# Recognition of a putative metal-dependent hydrolase by a minibinder

The target was a putative metal-dependent hydrolase. Its site combined helices bearing histidines and charged side chains with loops offering a mixture of polar, aromatic and aliphatic groups.

Target sequence: MDAIRFPIGQFEAIVNLTNEERIAITEQIPEITKKLRETISKLKPEQLDVPYRQDGWTIKQIVHHLADNDMNAYLRFKKALTEDEPMGQSYREDLWAELSDYGQVPVENSIVLMETLHLRFMILIHALKPEDFQRKLRTQVLGSVTLDVALQRFVWHHRHHFAQIESLIGRKAWL

Starting sequence of the 73-residue binder: VSDDITEDSPEYIILRRLFAYYGVDVSDADIAEAARRARRRLRDGAPNLEAALEAELPPELRNRPDDGPFSFI

Co-folded model of the target and the binder:
Amino acid sequence: MDAIRFPIGQFEAIVNLTNEERIAITEQIPEITKKLRETISKLKPEQLDVPYRQDGWTIKQIVHHLADNDMNAYLRFKKALTEDEPMGQSYREDLWAELSDYGQVPVENSIVLMETLHLRFMILIHALKPEDFQRKLRTQVLGSVTLDVALQRFVWHHRHHFAQIESLIGRKAWL
Amino acid sequence: VSDDITEDSPEYIILRRLFAYYGVDVSDADIAEAARRARRRLRDGAPNLEAALEAELPPELRNRPDDGPFSFI
């Protein structure tokens, strides 16, 4: 296993989440964003342009990717709540990271976007009944997944990329 | 574990979708052989299906800078 690419390991879903486990996972969402903002705010502008590994994304690209992934995840969640097993559209995150907005937009704008979106997401999630999380969406590659799995992967994805940033900071002794 | 791969095998289904998604032009027979190799990797200790399948992607797709080839939820 490549510990630099996967510092917290691969995603593994907990089967048959309890209500208490789901609440605990959901409540991580604001904390993850808070930690990301706190960490990014301590870095110098030139440090944001350093890739987390050879041939990897820069910290700036990771932050913008998190915002893009969050927008896609939020929309997929709402579609799965309102449609019968809809297609959750994939995107080429590798190609999106090369578009002009990744290079030109300050990371602060993506952090604000994530914070605002997460407020809406938390309100949406808190209103759901346990059975709503058994609703499904189709993925282009991995077949159908439940909203329970999607929620877990959303939180893991943030922890995954934050861990990549933290690993780089530690290896460079920046903070 | 059996090396018998059919059109219903998860290794085959996922690889076919991956190759289609990334526009890799491969025959059904090549996909089936790749699926057999992935199943053997699972038997031989690969940590999960995604890790076993990643080795079958063209080299330029395997060392991507992001979440790996299975980034969609």

All structures and changes in binding described here were computed, and none was tested by experiment. Each candidate introduced mutations into the parent sequence, meaning the best binder design up to that point.

## 1. D66->E

Binder loop residue D66 rested against target W57 and E93, near the like charges of both E93 and D94. With D66->E, the candidate scored level with the parent sequence and was not kept. E66 touched only W57, while binder D67 now lay near E93, so one repulsion may simply have replaced another.

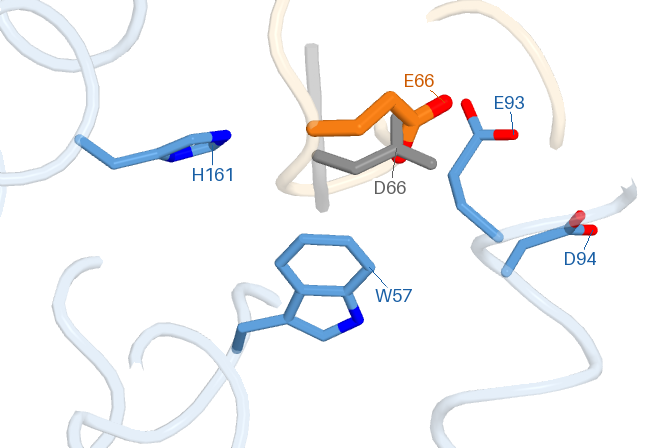
D66->E, with the old side chain in gray, the new in orange, and target W57, E93, D94 and H161 in blue. Throughout, dashed lines are the polar contacts of just the one model drawn; some don't hold up in repeat predictions, and the text doesn't count them.

## 2. N48->T

The mutation N48->T altered a loop residue that only grazed target Q10. Predicted affinity was essentially unchanged, and the parent sequence stood. Threonine lay against target Q10 and E12, and binder I14 reached target L142, but these added contacts brought no evident benefit.

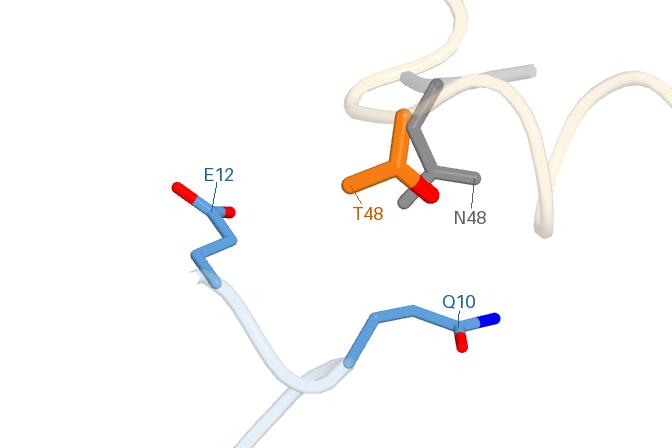
N48->T beside target Q10 and E12.

## 3. R17->Y/P65->F

In the binder's first helix, R17 leaned on target V141, while loop residue P65 met target G56 and W57. Making both aromatic gave a candidate that underperformed in silico and was dropped. No reliable bound arrangement emerged. The rings may have fitted poorly, or the loop may have needed proline's rigidity.

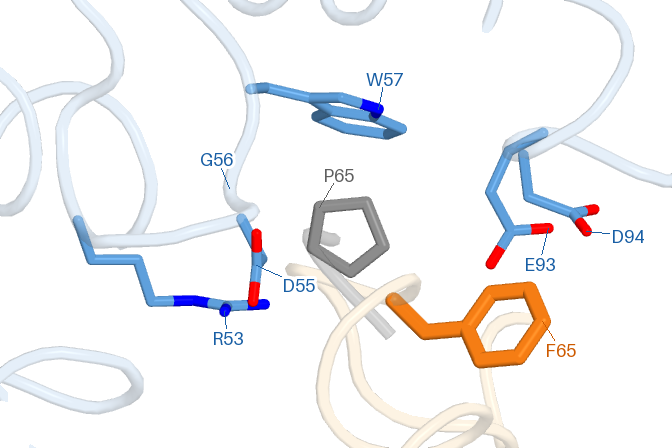
P65->F with target R53, G56, W57 and their neighbors.

## 4. R64->G/F72->E

Binder loop residue R64 formed a salt bridge with target D94 near the like charge of target R92, and binder F72 contacted target R76, S90 and L137. R64->G/F72->E scored about the same as the parent sequence and was not retained. Glycine lost the bridge but kept a backbone hydrogen bond to target R53. E72 paired with R76 and hydrogen-bonded to S90, so gains and losses may have cancelled.

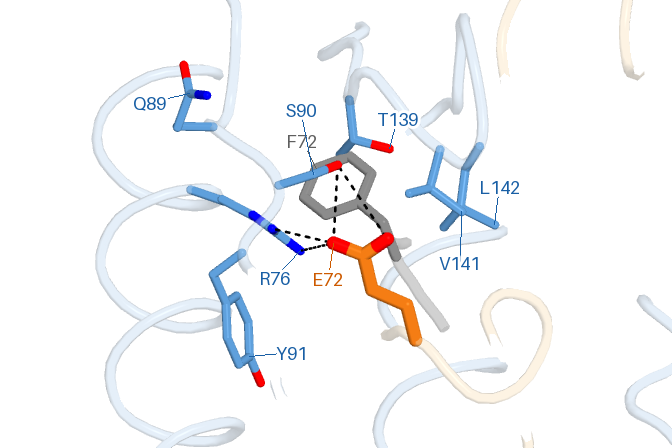
F72->E among target residues including R76, S90 and V141.

## 5. Y21->F/D66->S

Y21, in the binder's first helix, lay against target S90, R92 and Q140 and hydrogen-bonded to the target backbone at Y91. Binder D66 still faced the target's acidic E93 and D94. Y21->F/D66->S was predicted to bind far more tightly and became the parent sequence.

F21 preserved the ring contacts and packed against Y91, while S66 hydrogen-bonded to E93. Replacing a repelled carboxylate with a hydrogen-bond donor plausibly helped, as might removing a ring hydroxyl that was costly to desolvate. Neither mutation was tested alone.

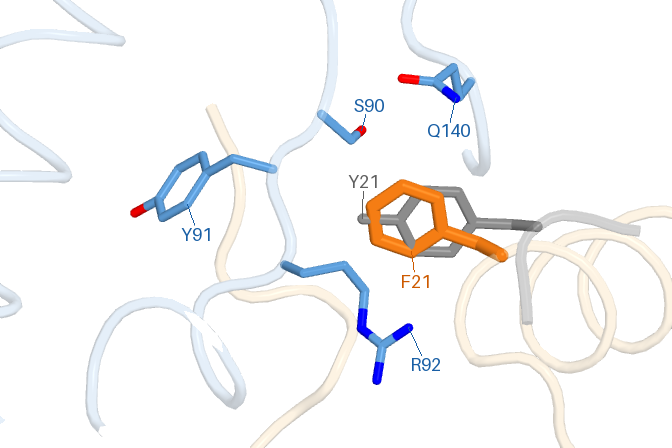
Y21->F with target S90, Y91, R92 and Q140.

## 6. F72->N

In the new parent sequence, F72 in the binder's tail rested on target E93. F72->N left the predicted stability of the complex about the same and was not adopted. Asparagine kept that contact and added a hydrogen bond to E93, suggesting that the aromatic ring was dispensable.

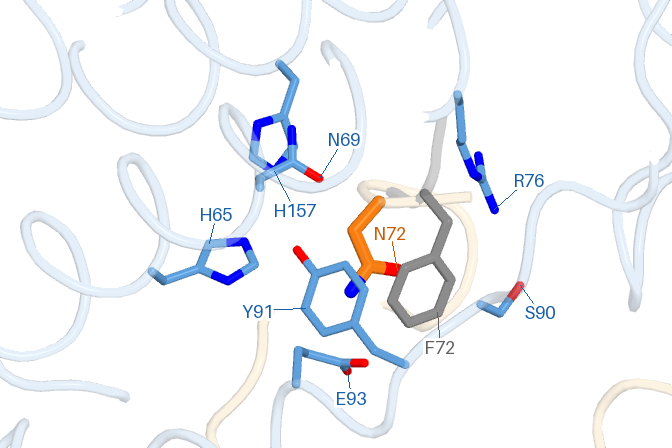
F72->N near target R76, Y91, E93 and surrounding residues.

## 7. R17->A/N48->D

Both binder residues hydrogen-bonded to the target backbone, R17 at V141 and N48 at F11. R17->A/N48->D was expected to reduce affinity sharply and was discarded. The binder could not be placed with confidence. Alanine lacks arginine's reach, and aspartate cannot donate a side-chain hydrogen bond as asparagine can, so either mutation could have removed an anchor.

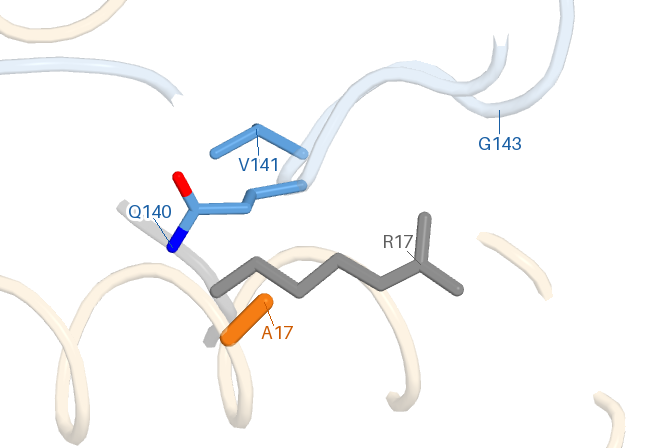
R17->A beside target Q140, V141 and G143.

## 8. E50->I/R64->E

E50, in the binder's third helix, formed a salt bridge with target R153, and binder R64 now formed one with target E93. The candidate carrying E50->I/R64->E scored far below the parent sequence and was set aside. Its binding geometry was uncertain. Lost charge pairing was a likely cause, since isoleucine is neutral and glutamate would put an acid opposite an acid.

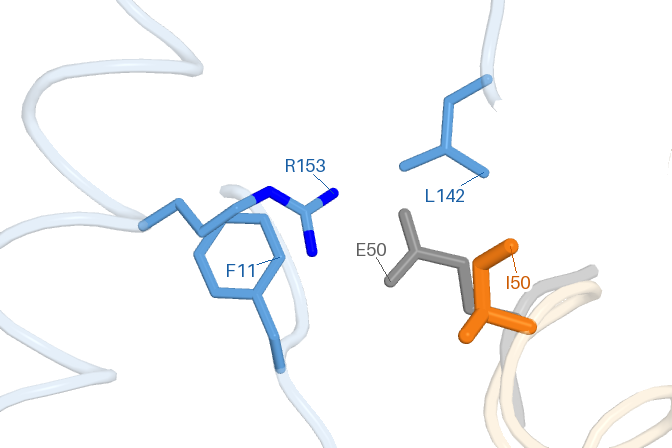
E50->I, laid onto the parent sequence's pose, with target F11, L142 and R153.

## 9. R17->V/Y22->S

Along the binder's first helix, R17 held target V141, while Y22 lay against target R92 and E93 and hydrogen-bonded to the latter. R17->V/Y22->S was predicted to destabilize the complex greatly and was rejected. Modeling gave no dependable placement. Both shorter side chains probably fell short of their partners, although their effects could not be separated.

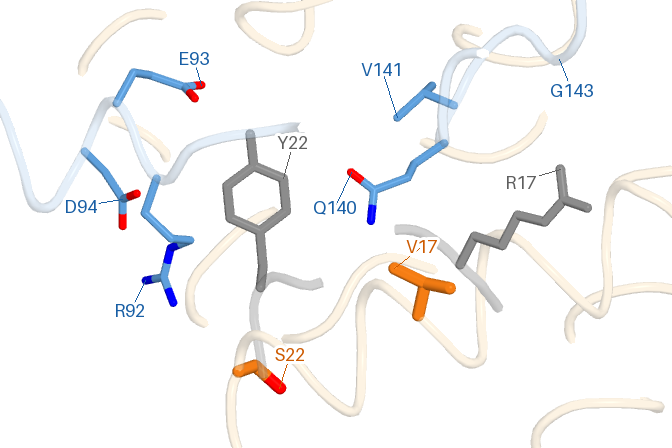
R17->V/Y22->S with target R92, E93, D94, Q140, V141 and G143.

## 10. E54->D/F72->V

E54, in the binder's third helix, touched target F6 and Q10, and binder F72 touched target E93. E54->D/F72->V outperformed the parent sequence in silico and replaced it.

D54 stayed against F6 and formed a salt bridge with target R5, despite approaching the like charge of target D2. V72 settled on target Y91. The shorter acid may have been better placed for ion pairing, but valine could also have contributed.

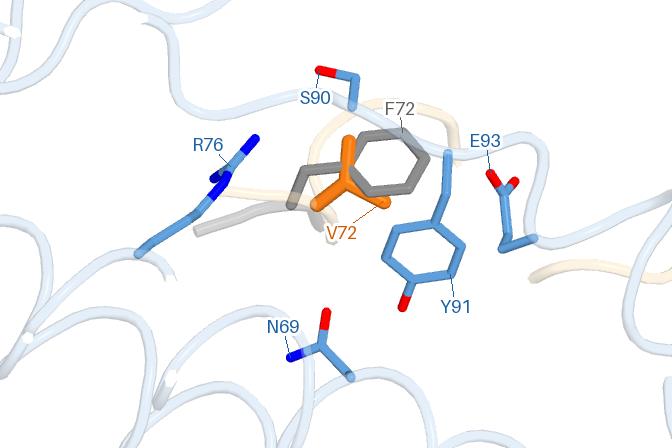
F72->V with target N69, R76, S90, Y91 and E93.

## 11. Y22->K

Binder Y22 now spanned target R92, E93 and D94, retaining its hydrogen bond to E93. With Y22->K, the candidate was predicted to bind much more weakly, so tyrosine stayed. No trustworthy model of the complex resulted. Although lysine might have paired with the acids, it lacked the ring's flat surface and may have been repelled by R92.

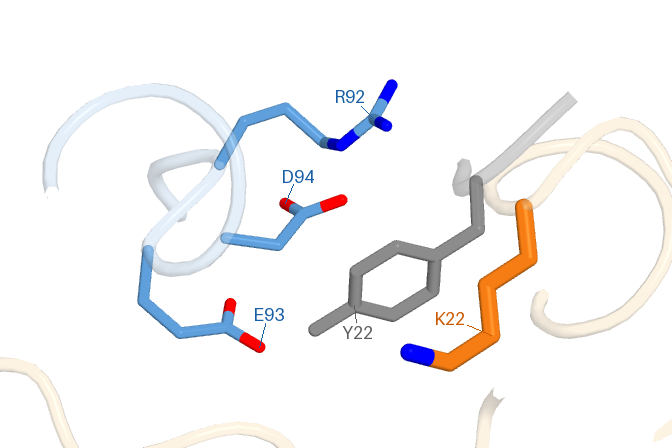
Y22->K, superimposed on the parent sequence's pose, with target R92, E93 and D94.

## 12. D67->G

Binder loop residue D67 hydrogen-bonded to target H160 and Q164 and made a backbone hydrogen bond to target R5. D67->G was expected to enhance affinity and was carried forward.

Glycine gave up the side-chain contacts but made backbone hydrogen bonds to target R5 and Y52. Binder S66 also bonded to Y52, releasing target E93, and binder S71 gained contact with target F6. Glycine's conformational freedom probably let the loop seat itself more favorably.

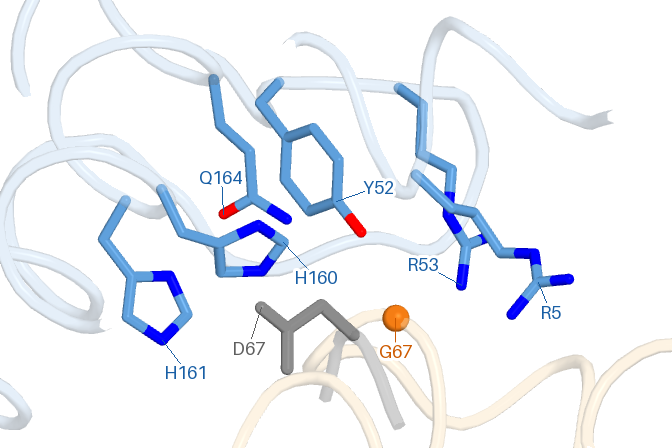
D67->G with target R5, Y52, R53, H160, H161 and Q164.

## 13. R62->A

R62, in the binder's fourth helix, lay against target R5 despite their shared positive charge. R62->A scored below the parent sequence and was not kept. A62 made a backbone hydrogen bond to R5, but the packing disappeared, as did the bond from binder S66 to target Y52. Arginine's contact surface apparently outweighed its electrostatic cost.

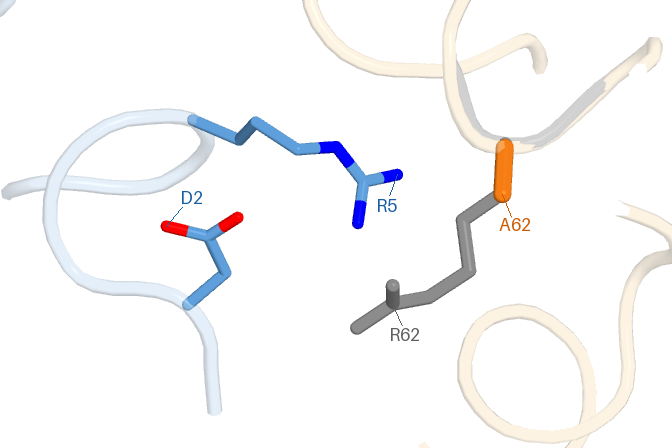
R62->A beside target D2 and R5.

## 14. Y22->F

The mutation Y22->F removed only the hydroxyl from a side chain that contacted target R92 and hydrogen-bonded to target E93. The candidate underperformed by a wide margin in silico and was dropped. F22 still touched R92 but lost E93, and binder S66 and S71 lost hydrogen bonds to target Y52 and H160, respectively. The hydroxyl thus appeared to be an anchor whose influence extended to the binder's terminal loop.

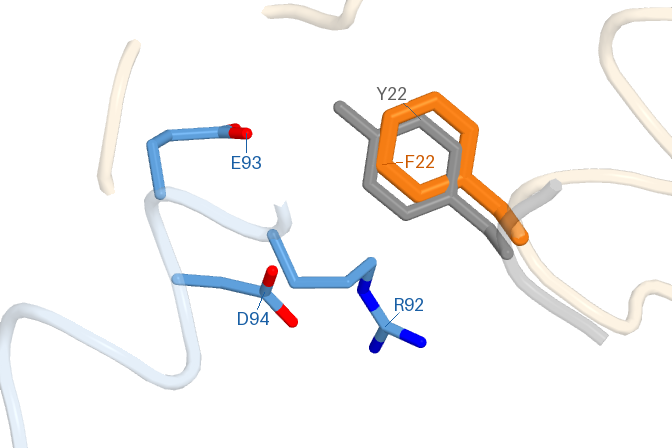
Y22->F facing target R92, E93 and D94.

## 15. A51->V/S71->N

A51, in the binder's third helix, touched target Q10. In the tail, S71 contacted target F6 and H160, hydrogen-bonded to H160, and made a backbone bond to target H161. A51->V/S71->N was predicted to destabilize the complex, leaving the parent sequence in place.

V51 still met Q10. N71 kept the H160 bond and touched target W156, but lost F6 and H161. Serine may have fitted this niche better, though the added bulk at position 51 could also have been responsible.

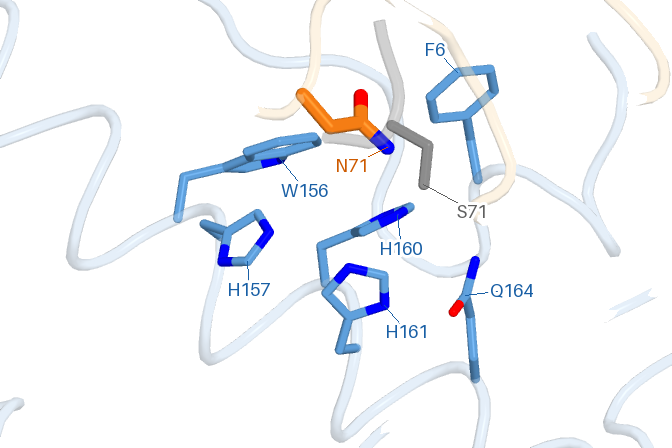
S71->N among target residues including F6, W156, H160 and H161.

## 16. N48->E/S66->N

Binder N48 hydrogen-bonded to the target backbone at F11, while binder S66 touched target W57 and made a backbone bond to target Y52. N48->E/S66->N was expected to reduce affinity and was not adopted.

E48 lost its hydrogen bond and lay against the like-charged target E12. N66 exchanged the Y52 bond for one to target E93, and binder R17 lost its bond to target V141. Repulsion and lost backbone bonds plausibly outweighed the new interaction.

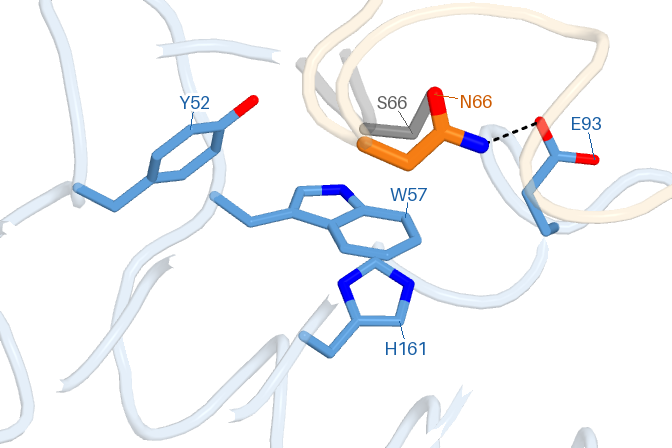
S66->N with target Y52, W57, E93 and H161.

## The resulting design

The best design was candidate 12, which carried Y21->F/E54->D/D66->S/D67->G/F72->V. It was predicted to bind far more tightly than the starting design, through a confidently modeled interface.

Final sequence: VSDDITEDSPEYIILRRLFAFYGVDVSDADIAEAARRARRRLRDGAPNLEAALDAELPPELRNRPSGGPFSVI

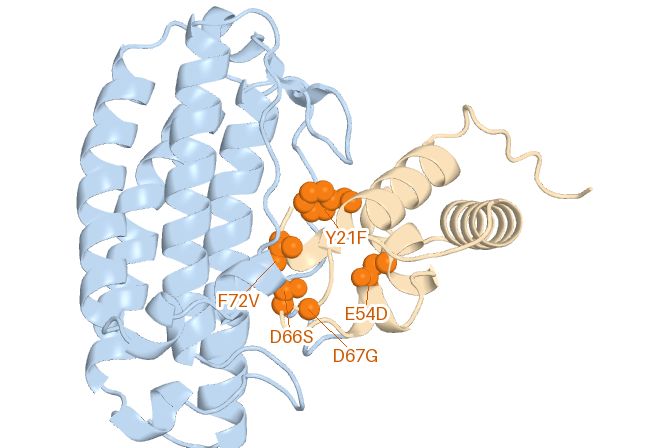
The whole final complex, with the target in pale blue, the binder in pale orange, and side chains differing from the start as orange spheres.

## What the predictions favored

The predictions favored a first helix with I14, R17 and L18 covering target V141 and L142, and F21 lying along target S90 to R92. The clearest requirement was tyrosine at binder position 22, with its ring on target R92 and its hydroxyl reaching target E93.

Binder E50, D54 and R64 supplied charges complementary to target R153, R5 and D94, respectively. Binder R17 and N48 bonded to the target backbone, and P65 rested on target W57, although the evidence for their importance came from paired mutations. The terminal loop fared best with small residues at S66, G67 and S71, whereas position 72 tolerated varied chemistry.

The changes to avoid were replacing binder Y22 and trimming R62 merely to relieve a like-charge contact. Less certainly, the predictions also disfavored replacing R17, placing an acid at position 48 near target E12, and reversing the charge at position 64.